The nanobody in this study covered a largely helical patch on a hemerythrin-like domain-containing protein from a Deltaproteobacteria bacterium, where a tryptophan and several aliphatic side chains lay beside acidic residues. Nothing was measured in the laboratory: all structures and effects on binding were computed.

Target sequence: MTSFDALESAHRDIVPRLQMLCDAVRDAGEKDQLVFFDEIRVRIEKAHSVDELLEPFMALSTSAFRGFAMNWESIAILDEVLETSSHISEILARGEETVH

Starting nanobody: QVQLVESGGGSVQAGGSLRLSCAASGRTSSIRTMAWFRQAPGKERENVAVIMLRTGLLYYAESVKGRFTISRDNAKNTVYLQMNSLKPEDTAVYYCAAVVESDRASFGPDAYDYWGQGTQVTVSS

The two are predicted to dock like this:
């Protein structure tokens, strides 16, 4: 029996990395980037179902097209966040997530 | 194995433009990151621009932001560097570099596994 929990994975793996990203962009003085990523972090953190992940994951997927001038530290963290959210999305698309 | 071949270098007057190309061949599906570096005489090789091939994220050195654009051809294993508003300070040998099968984004030259031969860019006043 497969027991992948997308919500638990998002809370465990994405929220802490988004917090690190928010800290990095805050330290860099990038207000627009901070607003964007912190809103996503809060939405994922407060999500109670997989359905509530759809909008924040979609927002994350647009990161490369936002035209943010990011420093290297921030890009490195964001790359990890995007890889992780994409991995979760792939599992959901294949139907491997446990749905009860 | 991955092979990288740069092209498009040359001489141009200040304010001009050049477009560099980096064609990748071999086991290109394993490439995670591609970058442009440059090295002027007597200076250390420095990162100019990076593209994360899986996520599409881009990085630019502060000295080139707004003037240079890194991009890729989706149908080809080729990465470009469009260099606009060139300055004499941009004169250098430009190198294409790649990282394969790495879970971490790479900034410094020591982290890059494969390198092209380099192409000379000369910007005259």
């Amino acid at each position: 029996m497969t027991s992948f929990d997308a919500l638990e994975s998002a809370h465990r793996d994405i929220v802490p990395r988004l917090q690190m990203l928010c800290d990095a962009v805050r330290d860099a003085g990038e207000k627009d980037q901070l607003v964007f990523f912190d809103e996503i972090r809060v939405r994922i953190e407060k999500a109670h179902s997989v359905d509530e992940l759809l909008e924040p994951f979609m927002a994350l997927s647009t990161s490369a097209f936002r035209g943010f001038a990011m420093n290297w530290e921030s890009i490195a963290i964001l790359d990890e966040v995007l890889e992780t959210s994409s991995h979760i999305s792939e599992i959901l698309a294949r139907g491997e997530e446990t749905v009860h | 194995q991955v092979q990288l071949v740069e092209s498009g270098g040359g001489s141009v007057q200040a304010g001009g433009s050049l477009r560099l190309s980096c064609a990748a061949s071999g086991r290109t599906s394993s490439i995670r990151t591609m970058a442009w570096f440059r090295q002027a005489p007597g200076k250390e090789r420095e990162n100019v621009a990076v593209i994360m091939l899986r996520t599409g994220l881009l990085y630019y050195a502060e000295s080139v932001k707004g003037r240079f654009t890194i991009s890729r051809d989706n149908a080809k294993n080729t990465v470009y560097l469009q260099m606009n508003s060139l300055k004499p300070e941009d004169t250098a040998v430009y190198y294409c570099a790649a990282v394969v099968e790495s879970d971490r984004a790479s900034f410094g030259p020591d982290a890059y596994d494969y390198w092209g031969q380099g192409t000379q860019v000369t910007v005259s006043s």

Residues are numbered sequentially along each chain, not by an antibody scheme. Initially, the binder's CDR2 supplied most of the interface. Its V50, M52 and Y59 lay against target W72, L57 nestled among target A64, I75, L78, D79 and L82, and T55 hydrogen-bonded to target D79. Binder R32 (CDR1) and R54 formed salt bridges with target D79 and E83, respectively, while A105 and F107 of CDR3 also met W72. Each mutant was compared with the parent sequence, the best design up to that point.

## Mutant 1

M52→F/S106→N/F107→P was predicted to improve binding. Binder F52 kept methionine's contacts with target W72 and D79 and added I75, suggesting that a broad ring suited this nonpolar surface. In CDR3, P107 still rested on W72, N106 only grazed it, as serine had, and A105 lost its packing there. No substitution could be credited alone, but all three entered the parent sequence.

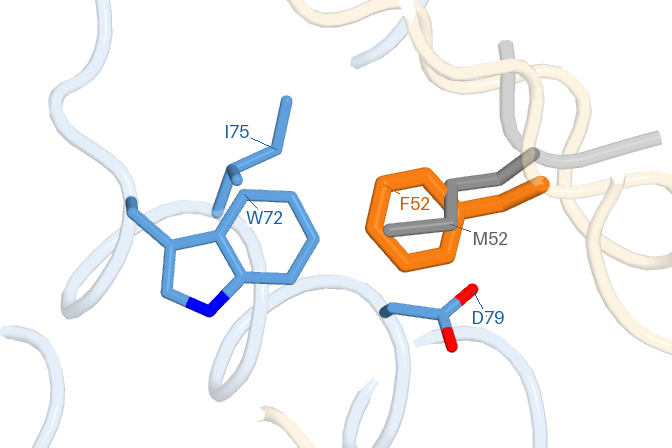
M52→F beside target W72, I75 and D79, with the old side chain in gray, the new in orange and target residues in blue. Here and below, any dashes link polar atoms that lie close in one sampled model; the text goes by what most predictions agree on, which may be fewer bonds.

## Mutant 2

Predicted binding was greatly reduced by F52→G/Y59→Q/P107→W, and no reliable complex emerged. Binder F52 and Y59 had both covered target W72 and I75. Losing both rings probably stripped much of that cover, while tryptophan may have been too bulky for proline's place against W72.

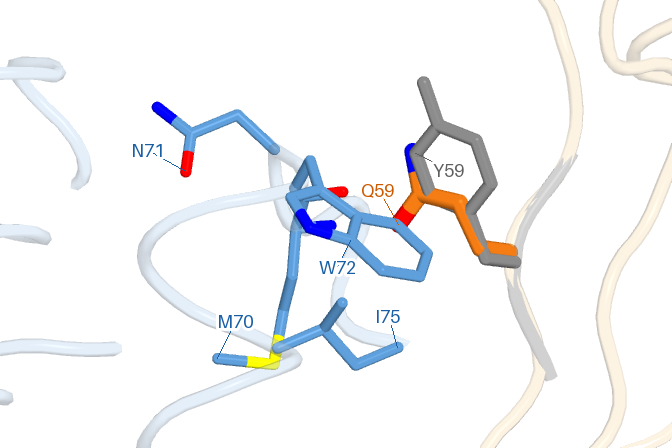
Y59→Q laid onto the earlier pose, with target M70, N71, W72 and I75.

## Mutant 3

R54→P/Y59→H/P107→I was predicted to be strongly deleterious, leaving the binder's placement uncertain. Proline could not replace the salt bridge from binder R54 to target E83, and histidine offered a smaller, more polar ring to target N71, W72 and I75. Either loss, or the isoleucine replacing P107 beside W72, could have been responsible.

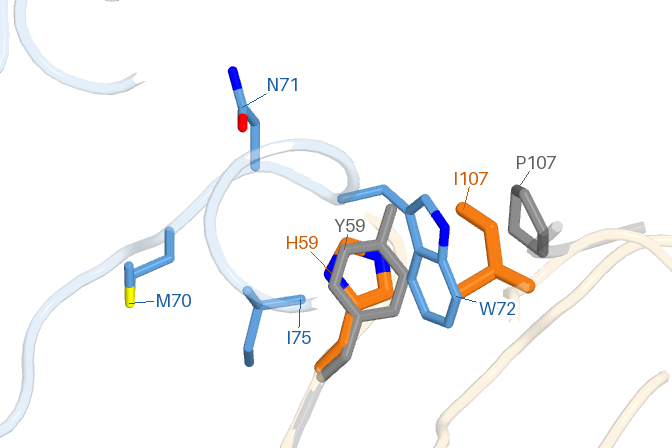
Y59→H/P107→I laid onto the earlier pose, near target M70, N71, W72 and I75.

## Mutant 4

The substitutions L58→F/Y59→S/N106→G were predicted to impair binding severely. Binder S59 retained contact with target I75 and hydrogen-bonded to the backbone of M70, but gave up N71 and W72. Binder F52 also lost W72, although it gained A76, and R54 gained packing against E83. Position 58 remained marginal to I75, and G106 made no consistent contact. The new interactions apparently could not offset the reduced cover on W72.

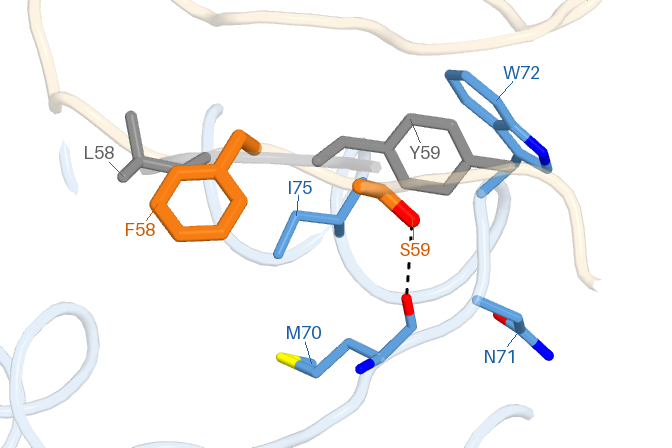
Y59→S/L58→F with target M70, N71, W72 and I75.

## Mutant 5

With F52→R alone, predicted binding was sharply reduced, and the complex could not be modelled with confidence. Arginine might in principle have paired with target D79, but binder F52 had also lain against W72 and I75. Placing a charge on those nonpolar side chains was probably too costly.

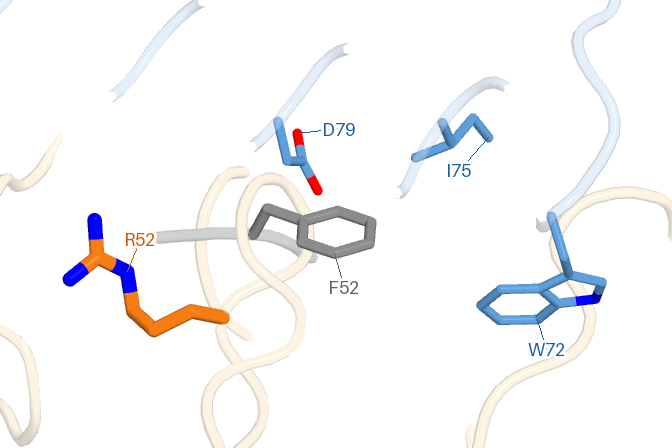
F52→R near target W72, I75 and D79.

## Mutant 6

A105→G was predicted to be deleterious. The backbone of binder A105 had hydrogen-bonded to target W72, whereas G105 made only glancing contact; binder R54 gained packing against E83. Glycine has the same backbone groups as alanine, so its greater flexibility may have loosened the CDR3 conformation that held the bond.

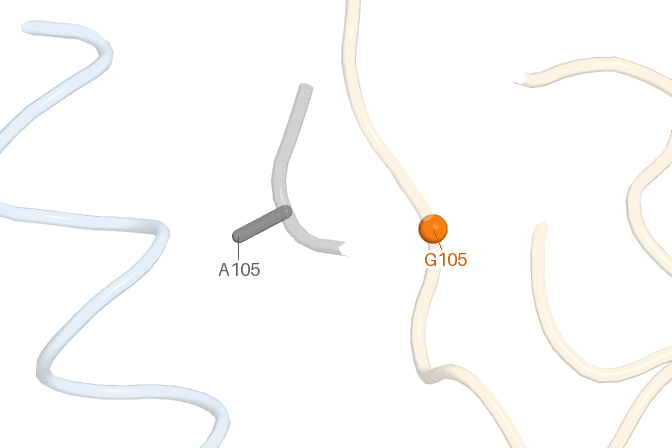
A105→G, with the old binder laid onto the new pose and no target residue near enough to draw.

## Mutant 7

V50→L/R54→K/N106→M was predicted to impair binding markedly, although two of the substitutions were conservative. Binder L50 still met target W72, and position 106 still only brushed it. The clearest change was that K54 lost the salt bridge to target E83. Arginine's longer reach and forked tip may have mattered, though crowding by leucine or an effect of methionine could not be excluded.

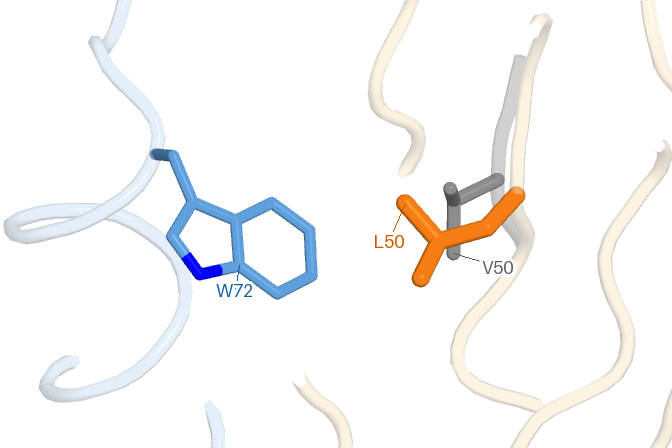
V50→L against target W72.

## Mutant 8

For T55→R, predicted binding was greatly reduced. Binder T55 had hydrogen-bonded to target D79 while fitting against L82 and E83. Arginine formed a salt bridge with D79, kept L82 and reached T62, but the binder shifted. Its F52 left D79, R54 lost its bridge to E83, and L57 exchanged A64 for F65 and M70. The long side chain seemed to gain one ion pair at the expense of the surrounding fit.

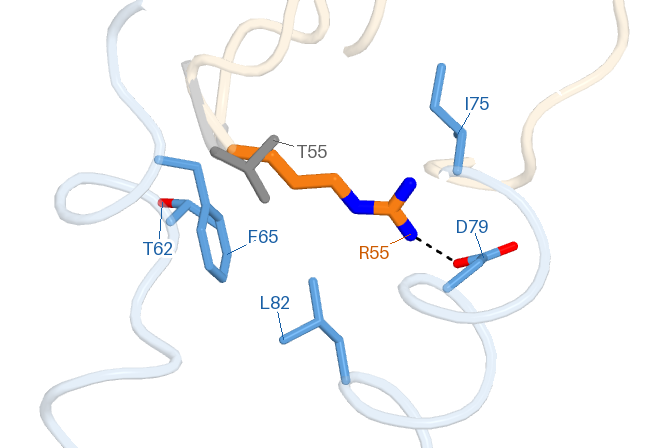
T55→R, with the old binder laid onto the new pose, among target T62, F65, I75, D79 and L82.

## Mutant 9

R32→H/F52→L/L57→F was predicted to be highly deleterious and yielded no dependable pose. Mostly uncharged histidine was a poor replacement for binder R32, which had bridged to target D79 and E83. Leucine offered W72 less surface than F52 had, and phenylalanine may have overfilled the site of L57 among target A64, I75, L78 and L82. These effects could not be separated.

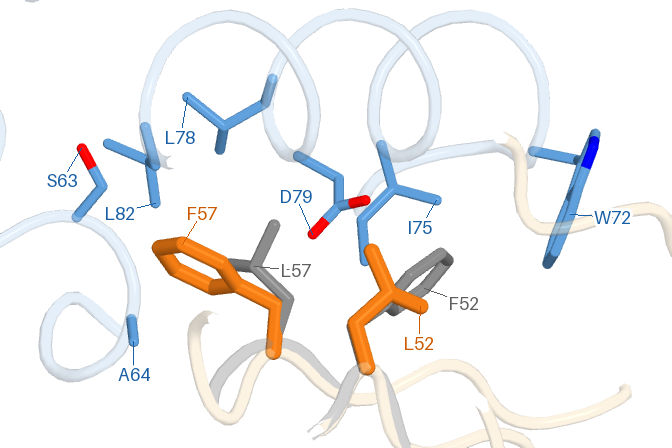
L57→F/F52→L laid onto the earlier pose, with target A64, W72, I75, L78, D79 and L82 among the residues drawn.

## Mutant 10

The single substitution T55→D was predicted to impair binding severely, and no convincing arrangement of the chains was found. Aspartate put a negative charge where binder T55 had touched target D79 and E83, making repulsion a likely cause. Together with T55→R, this suggested a preference for a small, neutral hydrogen-bonding group.

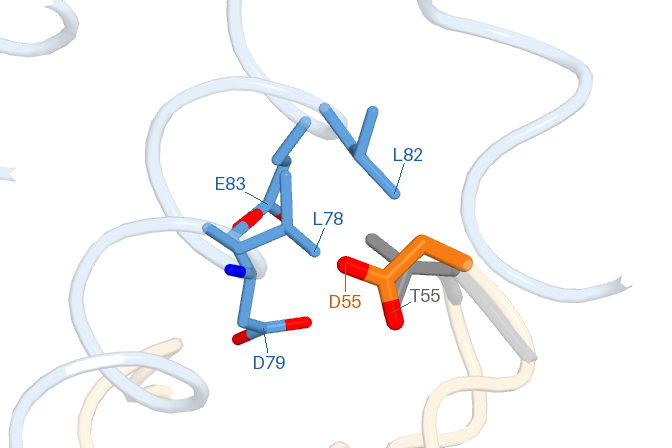
T55→D laid onto the earlier pose, beside target L78, D79, L82 and E83.

## Mutant 11

Predicted binding was much reduced for F52→Y/L57→M/A105→G, whose docking was unresolved. The mutant repeated the glycine substitution that had cost a hydrogen bond to target W72. The larger penalty here suggested further harm from tyrosine's hydroxyl near target W72, I75 and D79, or from flexible methionine in the hydrophobic site of binder L57.

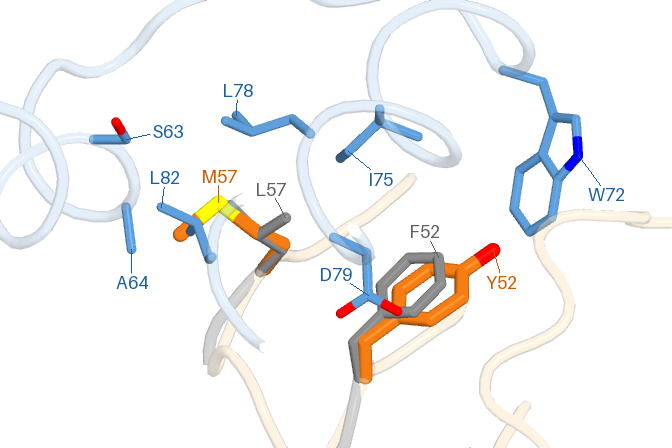
L57→M/F52→Y laid onto the earlier pose, near target residues including W72, I75, L78, D79 and L82.

## Mutant 12

D103→S was predicted to be beneficial and was carried into the parent sequence. Neither side chain at this CDR3 position touched the target consistently, so the contacts did not explain the gain. Removing a negative charge may have helped against an acidic surface, or altered the loop's preferred shape.

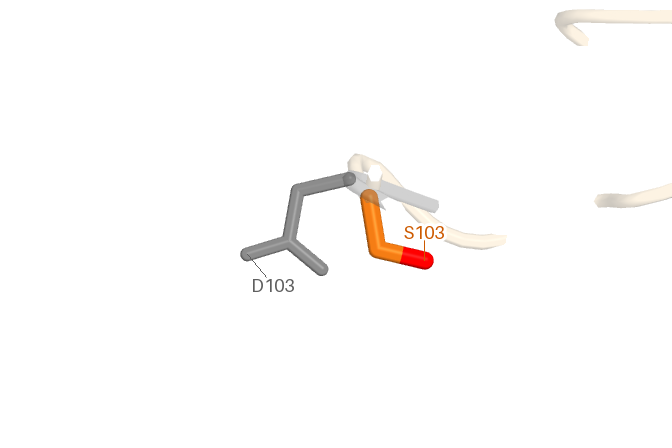
D103→S, with no target residue close enough to be shown.

## Mutant 13

F52→L/R54→P/T55→I was predicted to be strongly deleterious, with no trustworthy binding geometry. Together, the substitutions removed the binder's ring against target W72 and I75, its salt bridge from position 54 to E83, and the hydroxyl beside D79. Three hydrophobic replacements were probably ill suited to a partly charged surface.

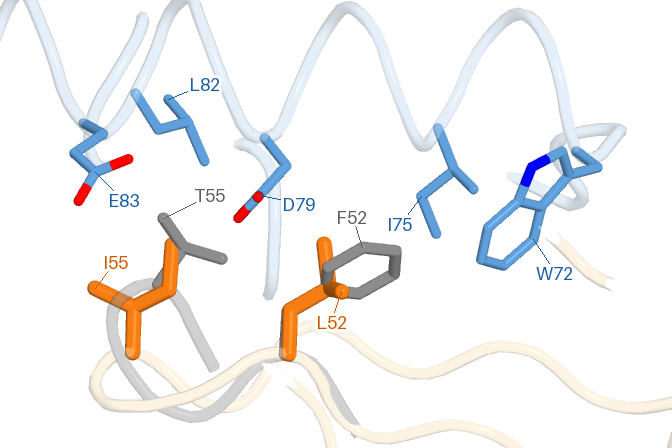
T55→I/F52→L laid onto the earlier pose, with target W72, I75, D79, L82 and E83.

## Mutant 14

With F52→S/Y59→L/N106→D, predicted binding was again greatly reduced, and the binder could not be placed reliably. As in mutant 2, both CDR2 rings over target W72 and I75 were removed, which plausibly accounted for much of the loss. Aspartate also added negative charge at the fringe of the interface.

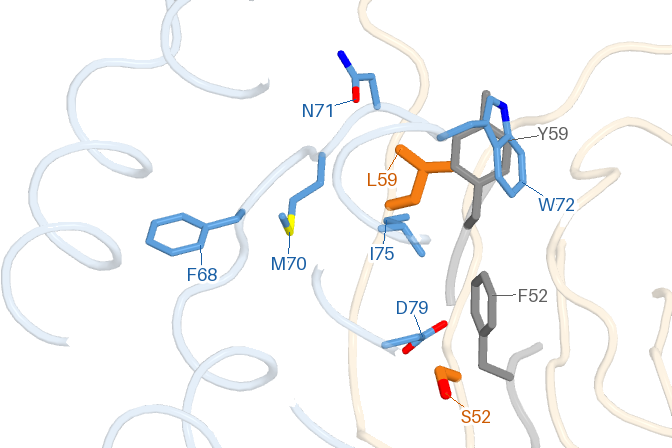
Y59→L/F52→S near target F68, M70, N71, W72, I75 and D79.

## Mutant 15

N106→K was predicted to impair binding. Both asparagine and lysine only skimmed target W72, so the contacts offered no explanation. Extra positive charge on the binder was thus not automatically helpful against this acidic target.

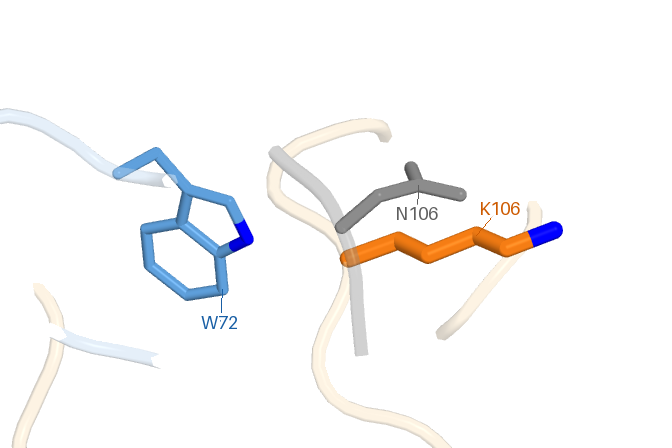
N106→K beside target W72.

## Mutant 16

S29→F/S102→V/A105→E was predicted to improve binding, and all three substitutions were retained. Binder V102 packed against target W72, where serine had made no steady contact. F29 in CDR1 stayed clear of the target, and position 105 remained peripheral to W72. Elsewhere, binder F52 gained target A76, and binder R104 settled against target M20 and I77. The wider nonpolar interface offered a plausible explanation, although no substitution was tested alone.

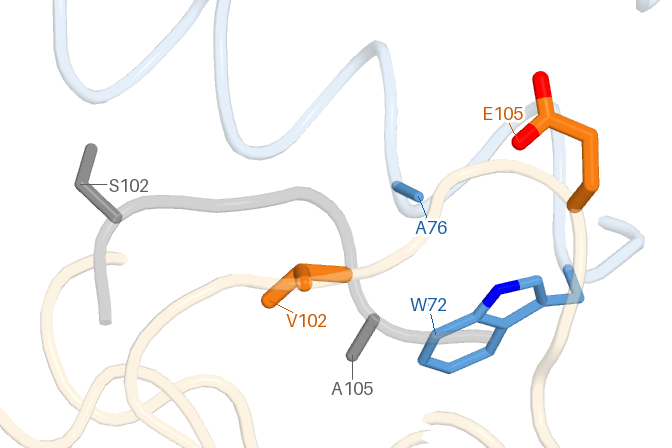
S102→V/A105→E, with the old binder laid onto the new pose, near target W72 and A76.

## What the predictions favored

Mutant 16 was the best design overall, with a confidently modelled interface and predicted binding far better than that of the starting nanobody.

Final nanobody: QVQLVESGGGSVQAGGSLRLSCAASGRTFSIRTMAWFRQAPGKERENVAVIFLRTGLLYYAESVKGRFTISRDNAKNTVYLQMNSLKPEDTAVYYCAAVVEVSRENPGPDAYDYWGQGTQVTVSS

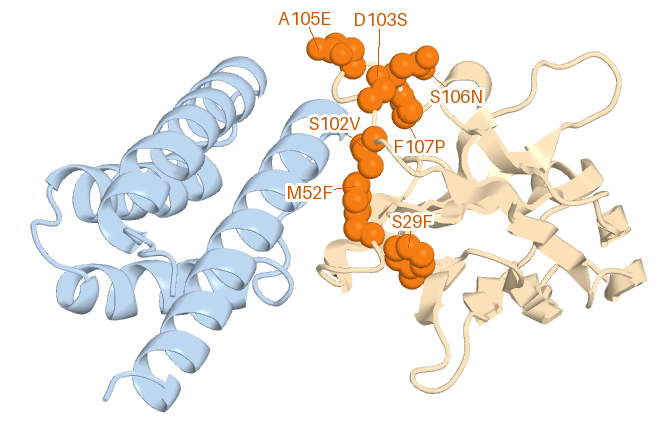
The final complex, with the target in pale blue, the binder in pale orange and side chains differing from the start as orange spheres.

The predictions favored enclosing target W72 with nonpolar side chains: rings at binder F52 and Y59, which also covered I75, and compact residues at V50, V102 and P107. The backbone of binder S103 added a hydrogen bond to W72. Binder L57 occupied the neighboring hydrophobic site formed by target A64, I75, L78 and L82.

Along the target's acidic edge, the favored arrangement was a small, neutral T55 hydrogen-bonded to D79, with binder R32 and R54 paired with E83. Binder R104 bridged to target E80 and lay against M20 and I77, despite the like charge of nearby target R17.

Single substitutions argued against arginine at binder position 52, either charge at 55, glycine at 105 and lysine at 106. Evidence from combined substitutions, though less specific, also favored keeping R54, L57 and Y59. Overall, the predictions favored preserving the CDR2 fit while refining CDR3 around target W72.